The target is a phage tail assembly chaperone from Pyramidobacter, or possibly one domain of it.

Target sequence: MADEGTDVKALRDKPVLYPELEYVWNAFATLSGCRQFSIVGAGAIPVSEVLAYCDLMKIGDVEERSDILYLIQAMDNVFLSEINKTKSKTKAK

Starting nanobody sequence: QVQLQESGGGLVQPGGSLRLSCAASGSVPLIISNGWYRQPPGKQREWVATIIGLRRTNYADSVKGRFAISRDNAKNTVYLQMNDLKPEDTAVYYCNAQALDSESWGQGTQVTVSS

Predicted structure:
């Protein structure tokens, strides 16, 4: 639990299946602390934070930065869907 | 739910080329990886190629140098360019899409390499 930084089991288990993505999983876990939470739900990890993370880690190649952003957004999409699903369902009713 | 539809299969002579397409539609979460698999007649399904994210590719040894997987993210479409086809490449080809929390398969497209 603490080592994944989330309560979504799929996010915890995917690094085992794709060990070459462990760096991206770690980035996602770190950046999850940068999102805003409100009564209407969790917000996305800001693109600006992903860019800052790449700068910090000295990832300068444009194609690699684009790939990392894509993968983080793919992970964040699942996280946001899980966290916000109940609130969206309640609102619709 | 992601729905996948393959196309581009057919009959081709040895040495020929085909390009398979796999279009994703429906309620699409962002896809972490796509793969191509094939099932030769009377055999088990076997892995052919994978693309992880936008650019990380891996291939089975039997197709390295002849096949190329690619992804057009704007079109939600994955391609398999198959060159220098051989009779042993005859199979039903299936595409696969893996999001973080789900996996989807297409229905398959037949590729037949014969004189």
């Amino acid at each position: 639990m603490a080592d994944e930084g989330t309560d979504v089991k799929a996010l915890r288990d995917k690094p085992v299946l794709y060990p070459e993505l462990e760096y991206v999983w770690n980035a996602f876990a770190t950046l999850s602390g940068c999102r805003q939470f409100s009564i209407v739900g969790a917000g996305a990890i800001p693109v600006s934070e992903v860019l800052a993370y790449c700068d910090l880690m000295k990832i300068g190649d444009v194609e690699e930065r684009s790939d990392i952003l894509y993968l983080i957004q793919a992970m964040d999409n699942v996280f946001l869907s899980e966290i916000n699903k109940t609130k969206s369902k309640t609102k619709a009713k | 739910q992601v729905q996948l539809q393959e196309s581009g299969g057919g009959l081709v002579q040895p040495g020929g080329s085909l390009r398979l397409s796999c279009a994703a539609s429906g309620s699409v979460p962002l896809i972490i990886s796509n793969g191509w698999y094939r099932q030769p007649p009377g055999k088990q399904r076997e892995w052919v190629a994978t693309i992880i994210g936008l650019r990380r590719t891996n291939y089975a040894d039997s197709v390295k140098g002849r096949f190329a997987i690619s992804r057009d993210n704007a079109k939600n479409t994955v391609y398999l360019q198959m060159n220098d086809l051989k009779p042993e490449d005859t199979a039903v080809y299936y595409c696969n899409a893996q999001a973080l929390d789900s996996e989807s398969w297409g229905q398959g497209t037949q590729v037949t390499v014969s004189s």

All structures and binding effects described here were computed, and none was measured in an experiment.

The first candidate made the edits Ile52→Tyr/Asp101→Asn in the nanobody (numbered sequentially along the chain). In CDR2, Ile52 had rested against the target's Tyr18, Glu20 and Leu21. In CDR3, Asp101 had touched target Val78, close to the like charge of Glu82. The modelled interaction got much stronger, and this candidate became the incumbent, the design on which further edits were made. Both new residues kept the old packing and added hydrogen bonds, Tyr52 to target Glu20 and Asn101 to target Glu82. In CDR1, the backbone of Pro29 also bonded to target Asn77. A broad aromatic surface and relief of charge repulsion may both have helped, but their shares could not be separated.

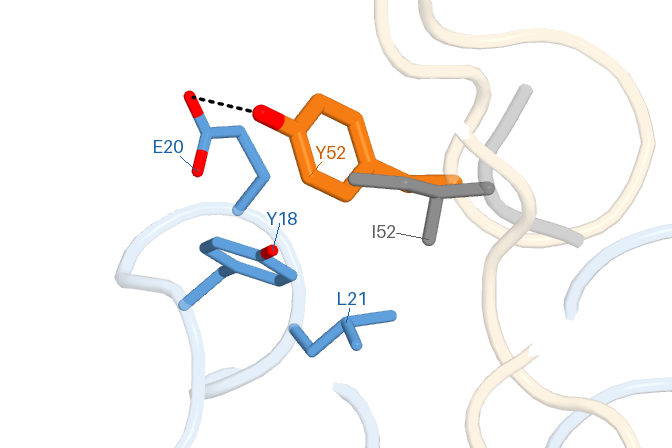
Ile52→Tyr, with the old side chain in gray, the new one in orange, and target Tyr18, Glu20 and Leu21 in blue. Throughout, dashed lines are the polar contacts of just the one model drawn; the text follows the consensus of the predictions, so the two can differ.

Leu100→Ile altered a CDR3 residue that lay against target Pro15, Trp25, Met75 and Val78. The predicted effect was negative, so leucine stayed. Isoleucine no longer reached Pro15, the binder shifted, and the backbone bond to target Asn77 disappeared. Branching closer to the backbone probably suited this hydrophobic patch less well, even at the same size.

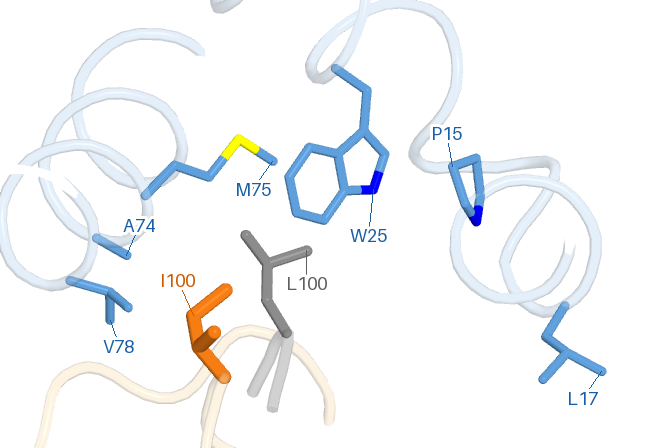
Leu100→Ile among target Pro15, Trp25, Met75 and Val78.

Pro29→Arg/Ser33→Ala changed CDR1, where Pro29 had made its backbone bond to target Asn77 and Ser33 had only grazed target Tyr18. The pair was computed to be favorable and was carried forward. Arg29 kept the bond and also lay against Asn77, while Ala33 settled against Tyr18, to which the binder's Gln98 now made a hydrogen bond. Closer packing at either edited position could explain the gain.

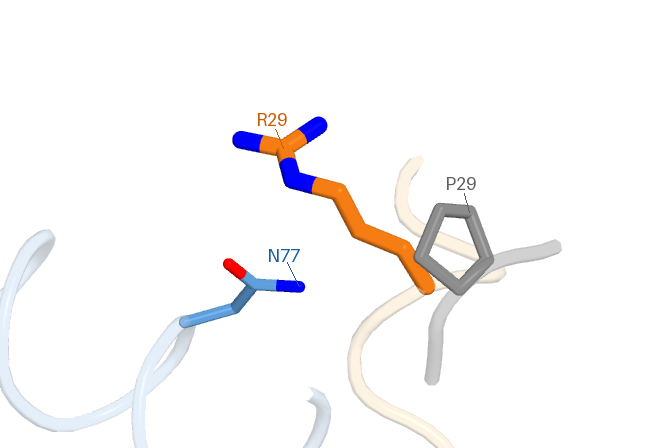
Pro29→Arg beside target Asn77.

The next candidate carried Tyr52→His/Arg55→Glu in CDR2. Tyr52 had covered target Tyr18, Glu20 and Leu21, and Arg55 had lain along target Glu63 and Asp67. The combination was predicted to be strongly deleterious and was dropped. The binder could not be placed reliably, leaving no new contacts to inspect. A glutamate facing acidic residues would plausibly be repelled, although the smaller, more polar ring at 52 may also have contributed.

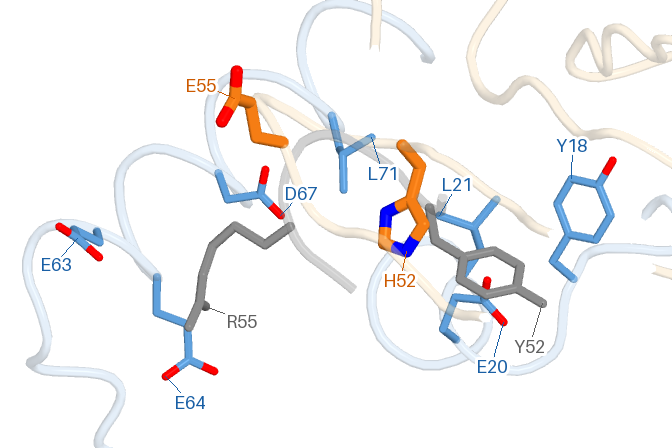
Tyr52→His/Arg55→Glu with target Tyr18, Glu20, Leu21, Glu63 and Asp67.

Ile31→Leu edited a CDR1 residue that hydrogen-bonded to target Tyr70 through its backbone. It was predicted to be neutral, and the incumbent stood. Leucine made the same bond, though the one from binder Arg29 to target Asn77 was lost. A main-chain contact can presumably be made with any of several similar side chains.

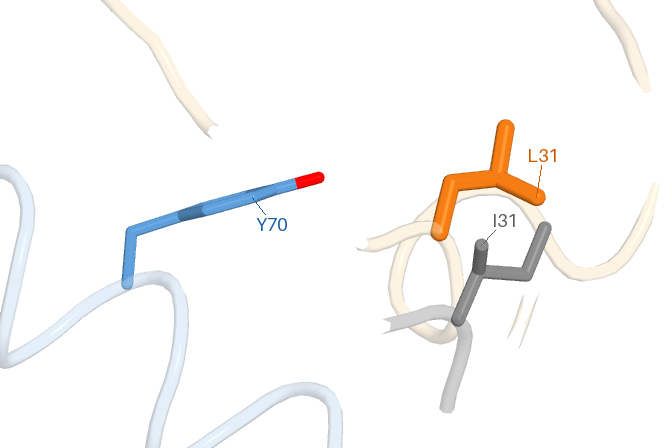
Ile31→Leu next to target Tyr70.

Arg29→Ala/Leu54→Tyr spanned CDR1 and CDR2. Arg29 had touched and bonded to target Asn77, while Leu54 had leaned on target Asp67 and Tyr70, with a backbone bond to Asp67. The modelled interaction got weaker, and neither edit was kept. Ala29 only brushed target Ala74 and Asn77, whereas Tyr54 retained leucine's contacts and added hydrogen bonds to the backbone of target Ser66 and Asp67. The loss at 29 may have outweighed these additions, or the bulky tyrosine may have had its own cost.

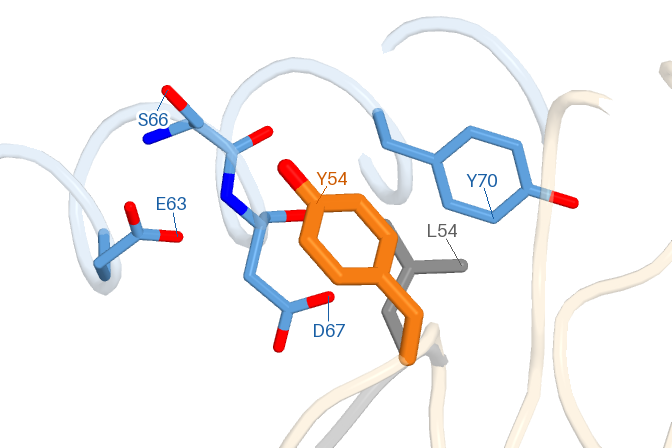
Leu54→Tyr with target Glu63, Ser66, Asp67 and Tyr70.

In CDR1, Leu30→Asn replaced a side chain that touched target Asn77 and Val78. The predicted effect was positive, making this the new incumbent. Asn30 touched only Val78. The binder also lost Arg29's packing against target Asn77 and Gln98's hydrogen bond to target Tyr18, so the contacts did not explain the improvement.

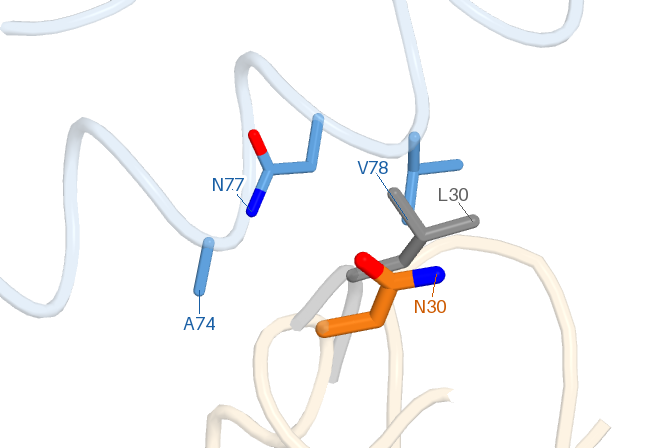
Leu30→Asn near target Ala74, Asn77 and Val78.

Ile31→Val/Tyr52→Phe came next. Ile31 had supplied the backbone bond to target Tyr70, and Tyr52 had packed against target Tyr18, Glu20 and Leu21 while hydrogen-bonding to Glu20. The modelled interaction stayed about as strong, and the incumbent was retained. Val31 preserved the backbone bond, and Phe52 preserved the packing without the bond to Glu20. This suggested that the ring mattered more than its hydroxyl.

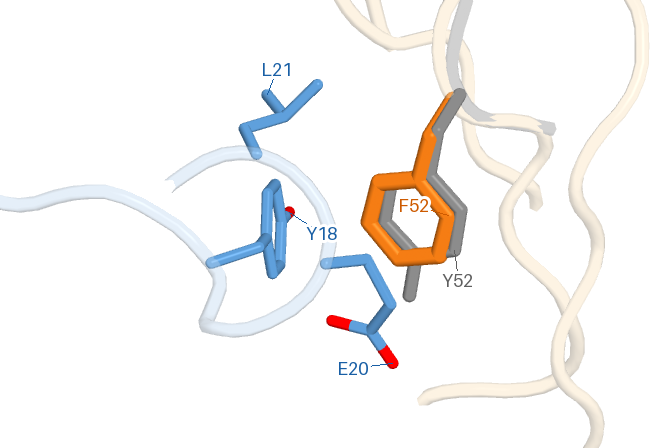
Tyr52→Phe against target Tyr18, Glu20 and Leu21.

Tyr52→Gly removed the whole side chain from that same patch of Tyr18, Glu20 and Leu21 on the target. This was computed to be highly unfavorable and was discarded. Glycine scarcely reached Glu20, the binder moved, and the backbone bonds to target Asn77 and Asp67 broke. The ring apparently helped to seat the surrounding loops as well as making contacts of its own.

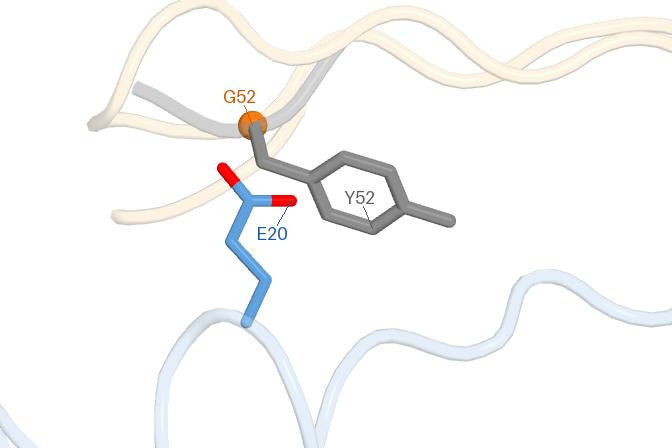
Tyr52→Gly near target Glu20, with the old binder laid onto the new pose.

Arg56→Gln took the charge off a CDR2 residue lying against target Glu20. Predicted binding hardly changed, so arginine remained. Glutamine touched Glu20 too, while neighboring binder Arg55 lost its salt bridge to target Glu63 and gained contact with Glu64. A positive charge at 56 seemed dispensable despite the nearby acid.

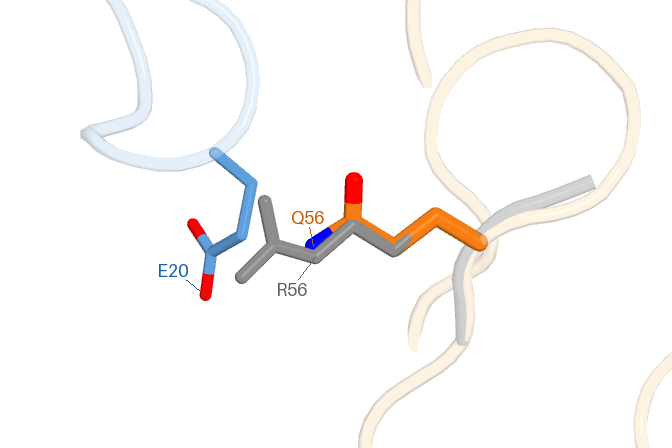
Arg56→Gln beside target Glu20, with the old binder superimposed on the new pose.

Ile32→Leu/Arg56→Lys paired an edit in CDR1, where Ile32 touched target Leu21 and Leu71, with another at the arginine beside target Glu20. Together they were predicted to be neutral and were not adopted. Leu32 extended its contacts to target Ala74 and Met75, and Lys56 left Glu20 for target Tyr23. Both positions appeared to tolerate a chemically similar replacement.

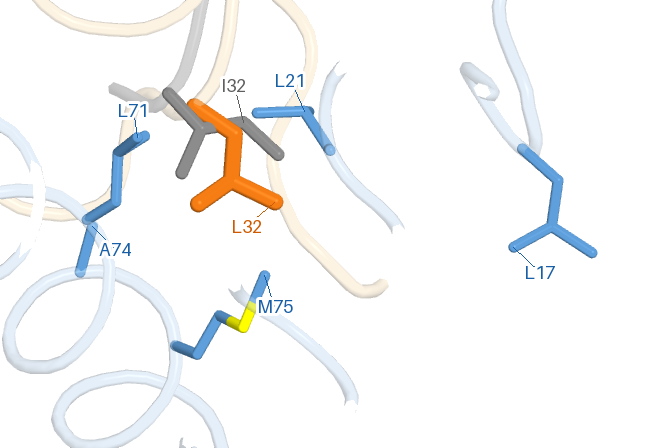
Ile32→Leu among target Leu21, Leu71, Ala74 and Met75.

Tyr52→Ile/Asn101→Asp restored the starting residues at these positions. Tyr52 had covered target Tyr18, Glu20 and Leu21 and bonded to Glu20, while Asn101 had touched target Val78 and bonded to Glu82. The reversal weakened the modelled interaction and was rejected. The packing partners remained, but the hydrogen bonds vanished, the pose shifted, and binder Arg55 lost its salt bridge to target Glu63. This agreed with the first candidate, again without showing which position mattered more.

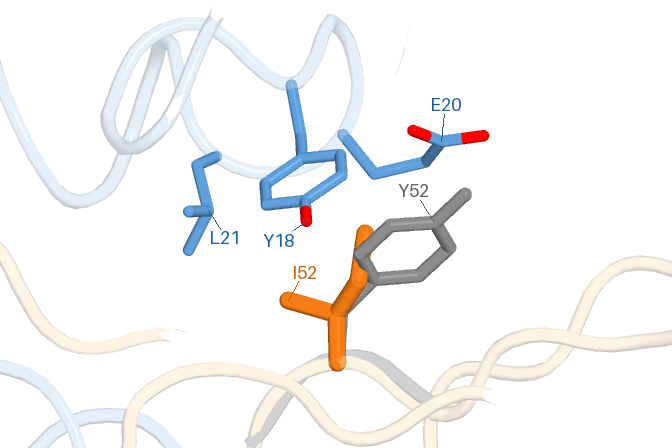
Tyr52→Ile with target Tyr18, Glu20 and Leu21, the old binder overlaid on the new pose.

Tyr52→Arg put a positive charge in place of the ring that met target Tyr18, Glu20 and Leu21. The predicted effect was strongly negative, and tyrosine stayed. Arginine touched the same residues and even formed a salt bridge with Glu20, although binder Asn58 lost its hydrogen bond to that glutamate. A flexible, charged chain was probably a poor substitute for a rigid ring, and a salt bridge need not repay the cost of stripping water from its charges.

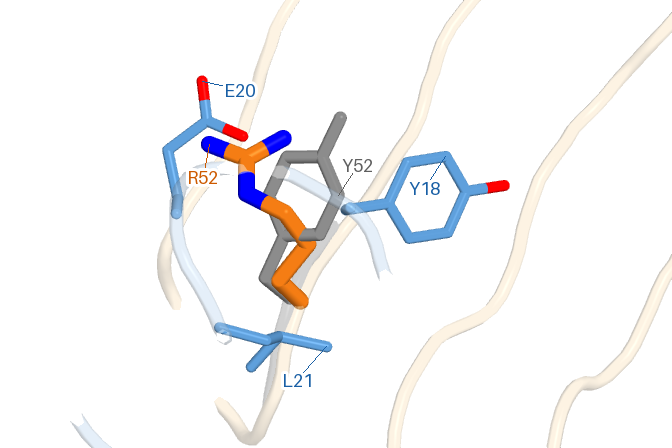
Tyr52→Arg facing target Tyr18, Glu20 and Leu21.

Another candidate combined Ile32→Phe/Arg55→Glu. Ile32 had sat against target Leu21 and Leu71, and Arg55 had touched target Glu63 and Asp67, forming a salt bridge with the former. The pair was computed to be very unfavorable, leaving the incumbent in place. No trustworthy binding arrangement emerged. Both candidates containing Glu55 had now fared badly, consistent with charge repulsion, but that edit was not tested alone, and phenylalanine could have crowded its site.

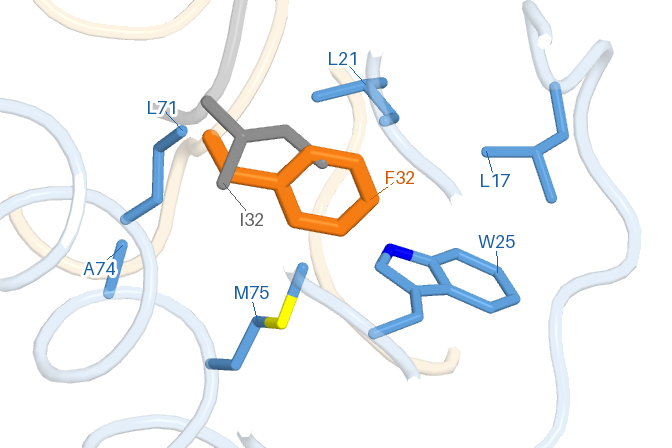
Ile32→Phe amid target Leu17, Leu21, Trp25, Leu71 and Met75.

Ile32→Leu was then tried by itself, at the contact with target Leu21 and Leu71. Its computed effect was negligible, and isoleucine was retained. Leucine again reached target Ala74 and Met75 as well. Isoleucine may already have filled the space adequately, so that touching more neighbors added little.

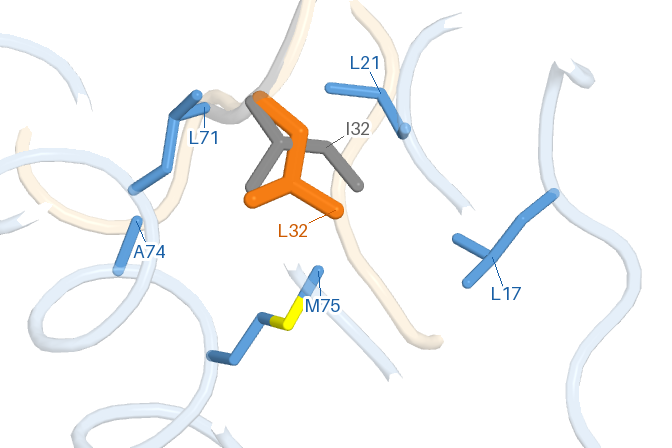
Ile32→Leu with target Leu17, Leu21, Leu71, Ala74 and Met75.

Asn30→Met lengthened the CDR1 side chain resting on target Val78. The edit was predicted to be neutral and was not carried forward. Methionine touched target Asn77 and Val78, as the original leucine had. Since leucine had fared worse than asparagine, neither these contacts nor a simple preference for polarity accounted for this position.

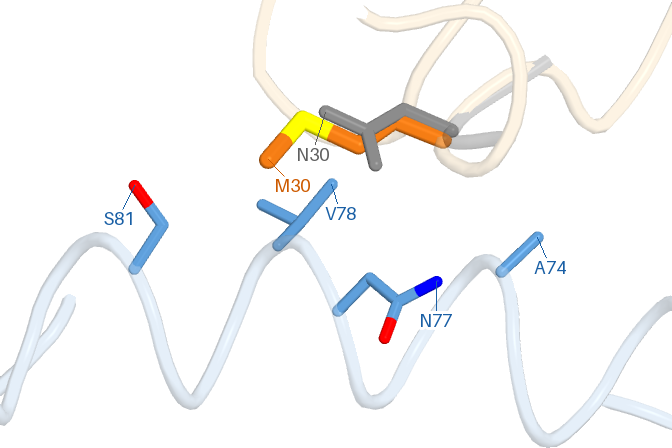
Asn30→Met near target Ala74, Asn77, Val78 and Ser81.

With Tyr52→Asn, a small amide replaced the ring that packed against target Tyr18, Glu20 and Leu21. The modelled interaction got weaker, and the incumbent held. Asn52 touched only Leu21. As the binder shifted, its Leu54 moved away from target Asp67 and Tyr70 toward Leu21, Tyr23 and Val24. As with glycine, a short residue seemed unable to maintain the pose.

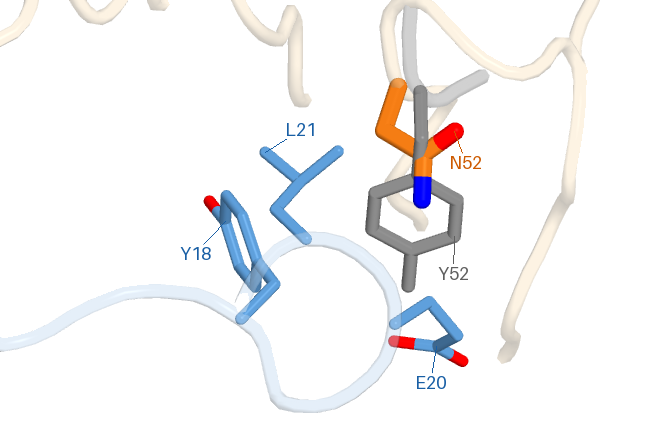
Tyr52→Asn beside target Tyr18, Glu20 and Leu21.

Tyr52→Asn/Arg56→Tyr took the ring off the same target patch and introduced one where Arg56 had touched target Glu20. The pair was predicted to be deleterious and was set aside. Asn52 again reached only target Leu21, Tyr56 lay against Glu20, and the backbone bonds to target Asn77 and Asp67 were lost. An aromatic residue elsewhere in CDR2 apparently could not stand in for the one at 52.

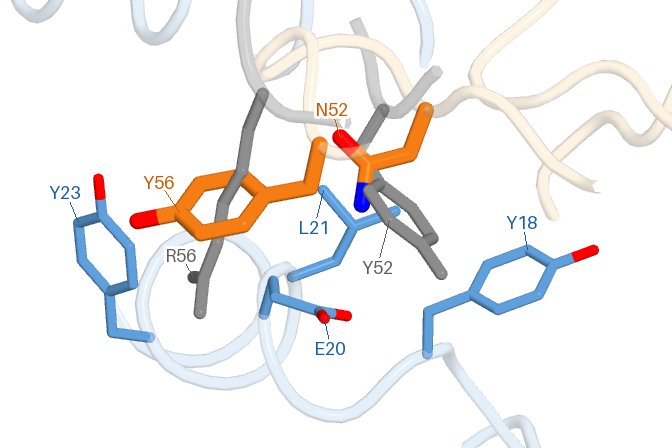
Tyr52→Asn/Arg56→Tyr with target Tyr18, Glu20, Leu21 and Tyr23.

Ile32→Gln/Gln98→Glu edited CDR1 and CDR3. Ile32 had contacted target Leu21 and Leu71, while Gln98 had just skimmed target Tyr18. The predicted effect was large and negative, and neither edit was kept. The binder's placement was too uncertain to assign contacts. Burying a polar amide among leucines could have been costly, as could adding negative charge near an acidic surface.

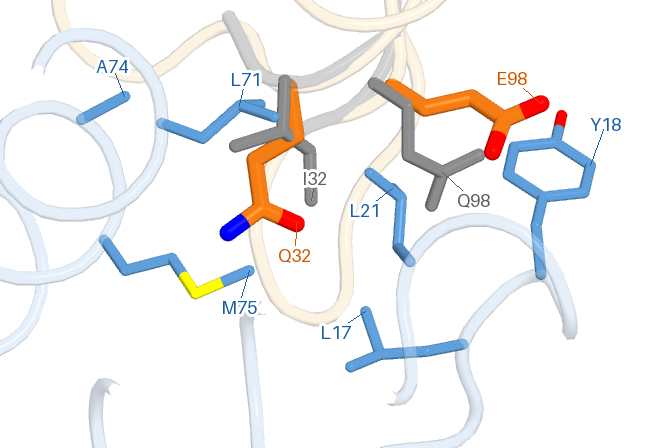
Ile32→Gln/Gln98→Glu laid onto the earlier design's pose, with target Tyr18, Leu21, Leu71 and Met75.

The best design overall was the incumbent established by Leu30→Asn. It carried Pro29→Arg/Leu30→Asn/Ser33→Ala/Ile52→Tyr/Asp101→Asn, had a confidently modelled interface, and was predicted to interact far more favorably than the starting nanobody.

Final sequence: QVQLQESGGGLVQPGGSLRLSCAASGSVRNIIANGWYRQPPGKQREWVATIYGLRRTNYADSVKGRFAISRDNAKNTVYLQMNDLKPEDTAVYYCNAQALNSESWGQGTQVTVSS

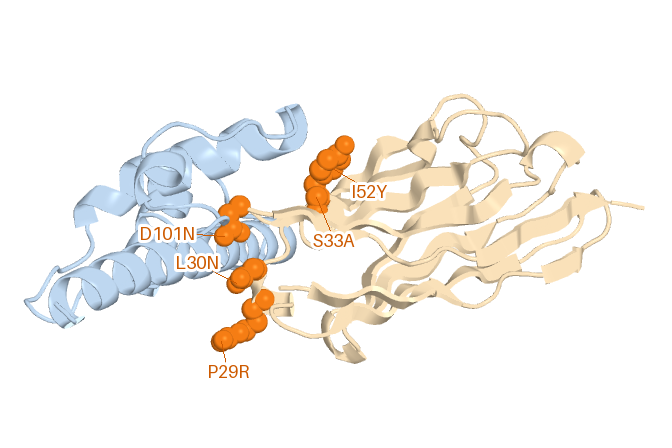
The final complex, with the target in pale blue, the binder in pale orange, and side chains that differ from the start as orange spheres.

Against this target, the predictions favor a binder that covers the hydrophobic patches while accommodating the acidic residues around them. The clearest preference is at binder position 52, for a large aromatic ring against target Tyr18, Glu20 and Leu21. Tyrosine serves, and phenylalanine appears to as well, whereas glycine, asparagine and arginine are disfavored. Position 100 prefers leucine to isoleucine against target Pro15, Trp25, Met75 and Val78, while position 32 accepts either against target Leu21 and Leu71.

Evidence from paired edits, which is less certain, favors the binder's Arg55 beside target Glu63 and Asp67, a neutral Asn101 beside target Glu82, and Arg29 with Ala33 against target Asn77 and Tyr18. It also argues against acidic residues at binder positions 55, 98 and 101, and against aromatic or polar ones at 32.

The favored pose includes backbone hydrogen bonds from binder positions 29, 31 and 54 to target Asn77, Tyr70 and Asp67, respectively, with further bonds from binder Asn58 to target Glu20 and from framework Arg71 to target Tyr70. The binder has more latitude at 30 (asparagine or methionine), 31 (isoleucine, leucine or valine) and 56 (arginine, glutamine or lysine). Extra contacts alone do not ensure stronger predicted binding, and edits that displace the binder from this pose are best avoided.